User: The target is a Roadblock/LAMTOR2 domain-containing protein from Gammaproteobacteria: MTEKTELVLKRKVVEGHLSHLLDSNDAVYAVLLSSIDGHAIANKAKGEFTDSKLAAMTSSCLALGEKIALEAKQNNCDFVIIQNEDGYLTLKRIGKKLVLSALANKSVNLGMLLSATRNTAESFQKEVGL

The starting nanobody is: DVQLVESGGGLVQPGGSLRLSCAASGFTISTYVMGWFRQAPGKEREFIGAIDGPSGSTYYAVSEKGRFTISRDNSKNTLYLQMNSLRPEDTAVYYCAASSSVRKIILEDEYGYWGQGTLVTVSS

Predicted structure:
Amino acid sequence: MTEKTELVLKRKVVEGHLSHLLDSNDAVYAVLLSSIDGHAIANKAKGEFTDSKLAAMTSSCLALGEKIALEAKQNNCDFVIIQNEDGYLTLKRIGKKLVLSALANKSVNLGMLLSATRNTAESFQKEVGL
Amino acid sequence: DVQLVESGGGLVQPGGSLRLSCAASGFTISTYVMGWFRQAPGKEREFIGAIDGPSGSTYYAVSEKGRFTISRDNSKNTLYLQMNSLRPEDTAVYYCAASSSVRKIILEDEYGYWGQGTLVTVSS
Repeated sequence: MTEKTELVLKRKVVEGHLSHLLDSNDAVYAVLLSSIDGHAIANKAKGEFTDSKLAAMTSSCLALGEKIALEAKQNNCDFVIIQNEDGYLTLKRIGKKLVLSALANKSVNLGMLLSATRNTAESFQKEVGL
Repeated sequence: DVQLVESGGGLVQPGGSLRLSCAASGFTISTYVMGWFRQAPGKEREFIGAIDGPSGSTYYAVSEKGRFTISRDNSKNTLYLQMNSLRPEDTAVYYCAASSSVRKIILEDEYGYWGQGTLVTVSS
């Protein structure tokens, strides 16, 4: 029987990584750490930001991405980019339990946004031992 | 008034066992997530494990290797931590804590109530 493991995170560690990502580029205006089952854990934003609905929606997006990736014979969906009329969202899975999201206006260099999101996710994963 | 009081700490030799208790008052432990934490000298507080009050399901930190067992007695409103095969590195102040959050992935500061701690010293 496999015991379930509760994940208890330190706020300082979480918020440090989120702030680093938020500050990586002037165009990044919100960042969110959420659970894969759709619950917001913490956010940092340069303005008003409500995270609970987005946390649930990003979980659904990754779940659909997994199904699409399997149908395409590409295995796991690890990263999703949503390019919109007025901005970008990046969604990066961290281990099996977490999602890192970054929201940026359209002035951002997309390659830099992708790199910053990936680097923050990897750095966080290493620090908390996931 | 909510209060958590740990007891059962003390000096124990390596390889020994110890059972810690956490008596709760002002709330019913079966409706909260009840957790155990510890803080060794000079180190940050670390999570040991928790019991989900409503379901009774237990959860342990990934680093926990099965030497510790969480249980409770709802009739006494008391949480327990059974510690076996103790080692010098288990020397720490042990805390119980309570959270009204039922989420399995939470921030440590979402545990809103904390006991004052009980010292466990494992020394040869």

All structures and binding effects here are computed predictions, not measurements.

What do the nanobody mutations L107->M and E108->D do in the first round?

Model: In CDR3, L107 rests against target L9, R11 and I41, while E108 touches target V8, pairs backbones with L9 and forms a salt bridge with K10. Predicted affinity is far lower, and no reliable pose emerges. Methionine may fit less snugly, or the shorter aspartate may miss the lysine; their effects cannot be separated.

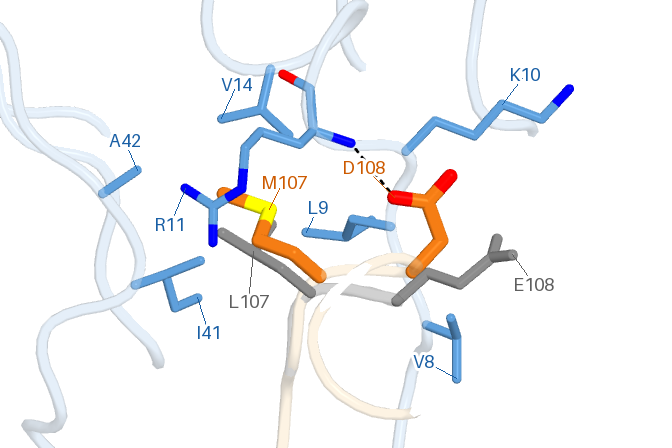
L107->M and E108->D near target L9, K10, R11 and I41, with old side chains gray, new ones orange and target residues blue. Throughout, dashed lines are the polar contacts of just the one model drawn; the text counts only contacts that most of the models share.

User: What about K104->I?

Model: This CDR3 lysine makes a backbone hydrogen bond with target L7 and sits near the like charge of target K4. The variant is a much poorer predicted binder and cannot be placed with confidence. Any relief from repulsion may be outweighed by putting a branched hydrophobic group in polar surroundings.

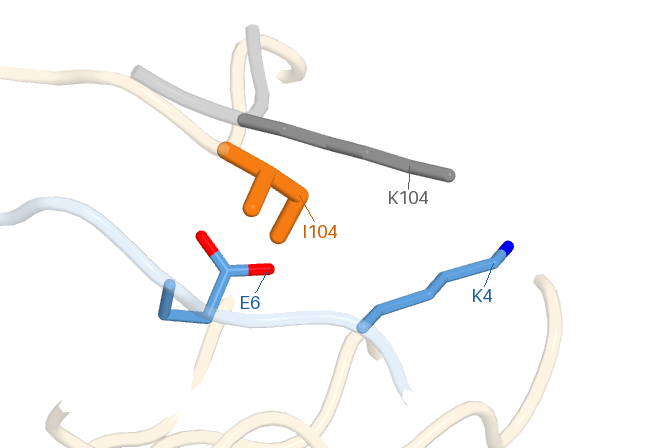
K104->I beside target K4 and E6.

User: And D109->Q?

Model: D109, also in CDR3, forms a salt bridge with target R11. The modelled interface deteriorates sharply, leaving no dependable pose. Glutamine is neutral, so losing the charge pair is a likely cause.

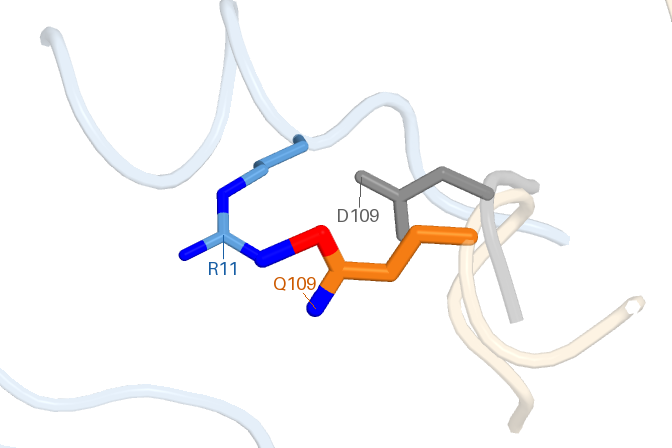
D109->Q beside target R11.

User: How does I105->L fare?

Model: I105 of CDR3 nestles among target L7, I41, K97 and L98. The mutation is predicted to be severely damaging, and its contacts are uncertain. Leucine is similarly hydrophobic but branches farther from the backbone, which suggests that shape matters here.

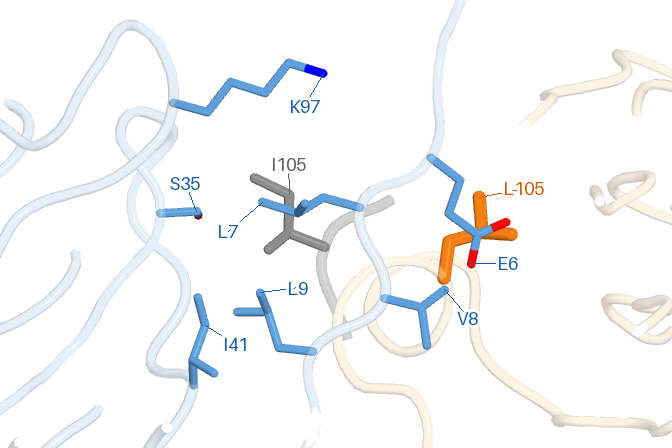
I105->L laid onto the earlier design's pose, among target L7, L9, I41 and K97.

User: What happens with E108->I and E110->D?

Model: E108 pairs with target K10 and contacts V8 and L9, whereas its CDR3 neighbour E110 only grazes target R11 and I41. Predicted affinity is much lower, with no trustworthy placement. Isoleucine cannot form the salt bridge, a plausible cost, although shortening E110 could contribute.

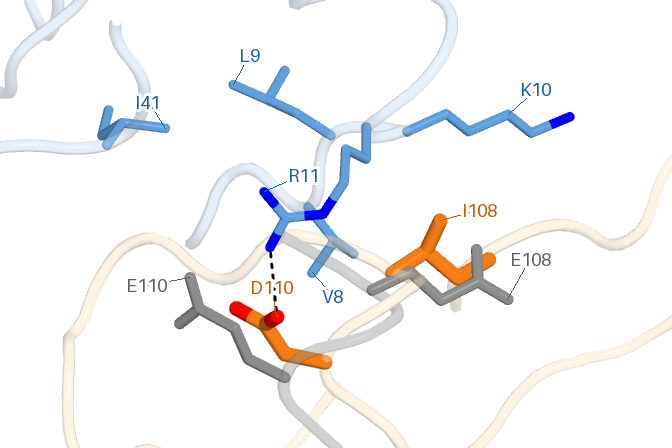
E108->I and E110->D near target V8, K10, R11 and I41.

User: And R103->E with I105->P?

Model: In CDR3, R103 lies against target H39 and hydrogen-bonds to the A40 backbone, while I105 occupies the patch around target L7 and I41. The pair is predicted to be tolerated, with about the same affinity, so the starting design remains the parent sequence.

E103 makes no lasting contact, and P105 merely brushes target V8. Binder Y111 gains contact with target V8, and binder Y60 leaves target E3. These contacts do not explain why this pair is accepted when I105->L is not.

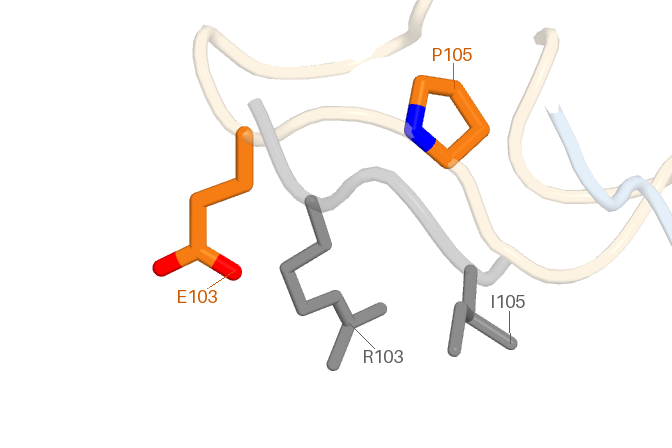
R103->E and I105->P with the old binder laid onto the new pose and no target residue close enough to draw.

User: What about R103->T with E108->M?

Model: The arginine touches target H39 and A40, and the glutamate touches target V8, L9 and K10. This is a far poorer predicted binder, without a credible pose. Losing the charge at binder position 108 may be responsible, but that mutation again comes with another.

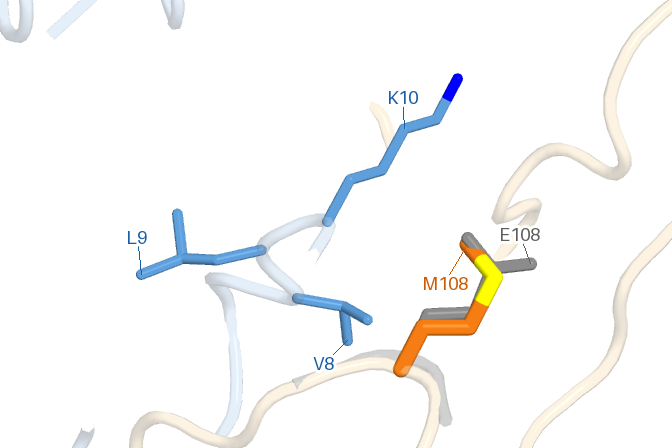
E108->M beside target V8, L9 and K10.

User: What does Y111->R do?

Model: Y111 in CDR3 only skims target E6. The mutation is predicted to be highly damaging, and the binding arrangement is unresolved. So faint a contact explains little; perhaps the aromatic ring supports the loop's shape.

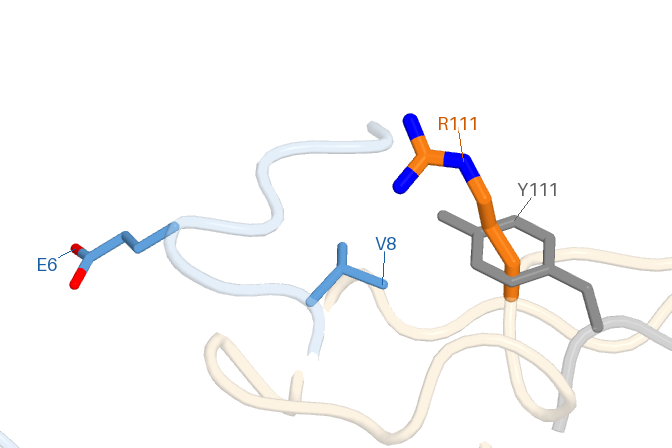
Y111->R near target E6 and V8.

User: How about D52->S with K104->R?

Model: D52 in CDR2 has no consistent target contact, while K104 bonds to the backbone of target L7 and lies near target K4. The modelled interface improves, and this becomes the parent sequence.

The pose shifts. S52 hydrogen-bonds to the backbone of target T5, while R104 pairs backbones with target E6 and L7 and forms salt bridges with E6 and D37. Binder S57 and Y59 reach target K4 and L7 respectively, as framework F37 and E44 release target V8 and K10. The new polar bonds probably help, but neither mutation can take sole credit.

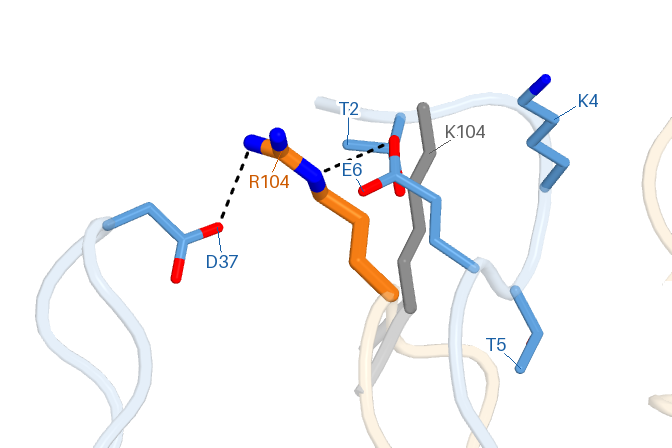
K104->R among target K4, T5, E6 and D37.

User: What follows from V102->K with R104->K?

Model: V102 in CDR3 has no stable target partner, and R104 holds those salt bridges to target E6 and D37. Predicted affinity is higher, so both mutations enter the parent sequence.

K102 meets target E3, where its positive charge may suit the acid. K104 keeps the backbone bonds to target E6 and L7 without the salt bridges, suggesting those bridges are dispensable here.

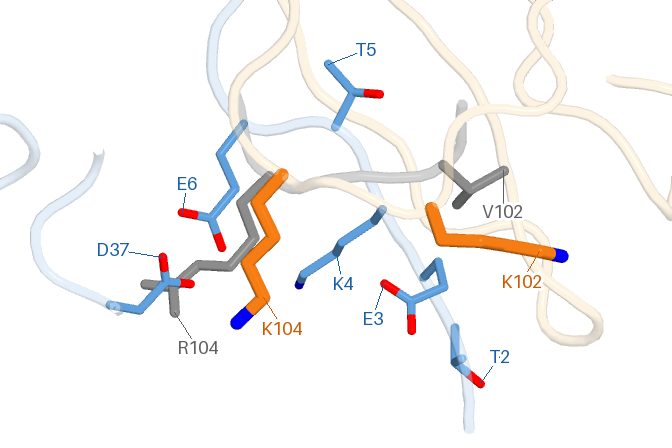
V102->K and R104->K near target E3, E6 and D37.

User: And E110->S?

Model: E110 makes no persistent target contact in the parent sequence. The modelled interface deteriorates greatly, and no convincing pose remains. Direct contacts offer no explanation, though the glutamate might stabilize CDR3 or complement the positive charge around target R11.

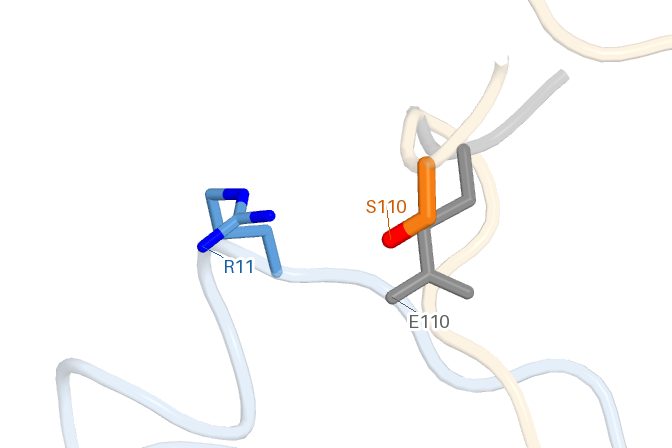
E110->S near target R11.

User: What about Y111->F?

Model: Y111 now leans on target V8. The variant is a better predicted binder and becomes the parent sequence.

F111 itself hardly reaches target V8. Elsewhere, binder S52 adds a hydrogen bond to target T5, and binder P54 and Y59 meet target M1 and V8 respectively, while framework R45 loses its bond to target K10. Removing the hydroxyl while keeping the ring may let CDR2 settle more closely.

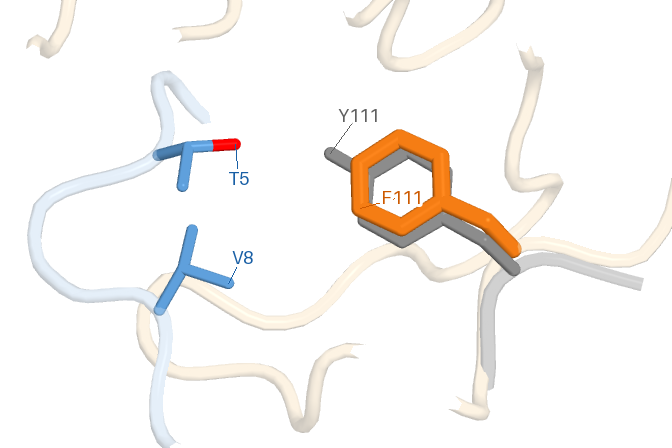
Y111->F near target T5 and V8.

User: How do V33->I and S52->N fare?

Model: V33 in CDR1 lightly touches target T2 and T5, and S52 hydrogen-bonds to that same T5. Together the mutations are predicted to be very damaging.

Neither new residue holds a target contact, and binder P54 and I106 lose target M1 and T5 respectively. Either larger side chain could be crowding out the target's N-terminal segment.

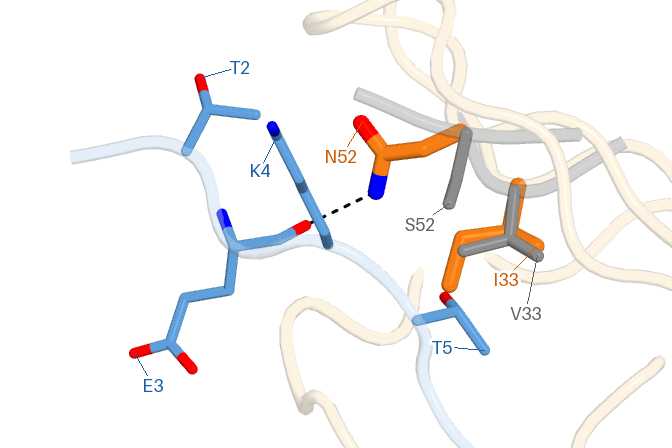
V33->I and S52->N near target T2, E3, K4 and T5.

User: What does Y59->R do?

Model: Y59 in CDR2 lies across target E6, L7 and V8. Predicted affinity is far lower.

In a shifted pose, R59 keeps target L7 but approaches the positive target K97, and binder S52 trades its bonds to target T5 for one to E6. Lost aromatic packing and charge repulsion are both plausible costs.

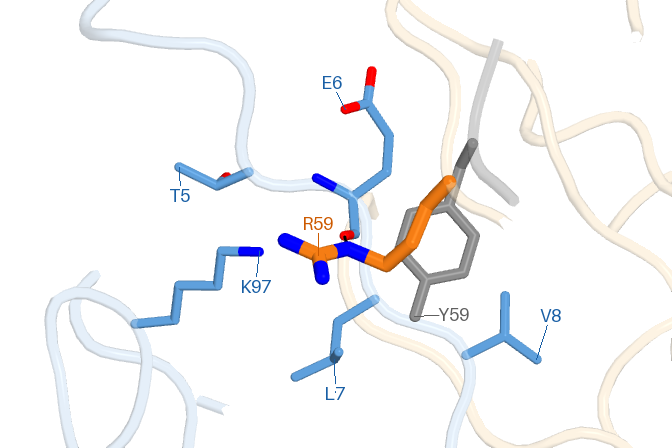
Y59->R near target E6, L7, V8 and K97.

User: And S52->R with Y59->D?

Model: In the parent sequence, the serine bonds to target T5 and the tyrosine covers target E6 through V8. The result is a much poorer predicted binder.

R52 touches target E6 and bonds to the L7 backbone, while D59 touches target L7 and bonds to the V8 backbone. Binder P54, S57 and K104 lose target M1, K4 and E3 respectively. The new bonds apparently cannot replace what the small serine and the aromatic ring provide together.

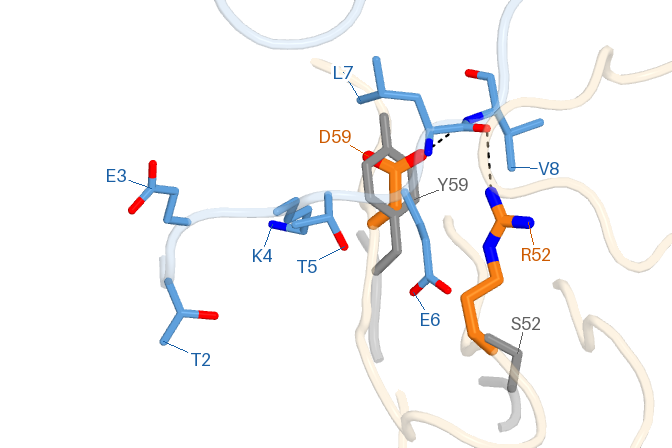
S52->R and Y59->D along target residues T2 through V8.

User: Which design ranks highest overall?

Model: The one carrying D52->S, V102->K and Y111->F, with lysine back at position 104. It is a far better predicted binder than the start, and its interface is modelled with confidence: DVQLVESGGGLVQPGGSLRLSCAASGFTISTYVMGWFRQAPGKEREFIGAISGPSGSTYYAVSEKGRFTISRDNSKNTLYLQMNSLRPEDTAVYYCAASSSKRKIILEDEFGYWGQGTLVTVSS

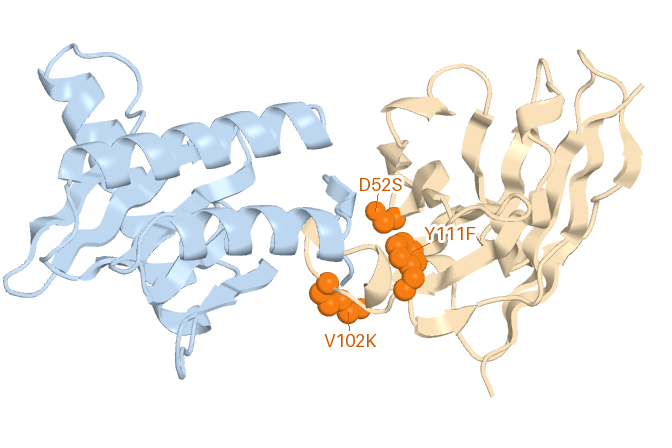
The whole final complex, with the target pale blue, the binder pale orange and side chains that differ from the start as orange spheres.

User: What does this target want from a binder?

Model: The predictions favor a CDR3 that pairs its backbone with target E6, L7 and L9 through binder K104, I106 and E108. Hydrophobic I105 and L107 cover the patch around target L7, L9 and I41, while acidic E108 and D109 meet target K10 and R11.

In CDR2, they favor a small hydrogen-bonding S52 beside target T5 and an aromatic Y59 over target E6 through V8. Binder K102 may help, though it is never changed alone and has no steady contact in the final complex. Glutamate at 110 and phenylalanine at 111 are preferred despite little direct contact.

They argue against neutralizing the CDR3 acids, replacing the rings at binder positions 59 or 111 with charged groups, placing isoleucine at 104 or leucine at 105, and, less certainly, enlarging S52.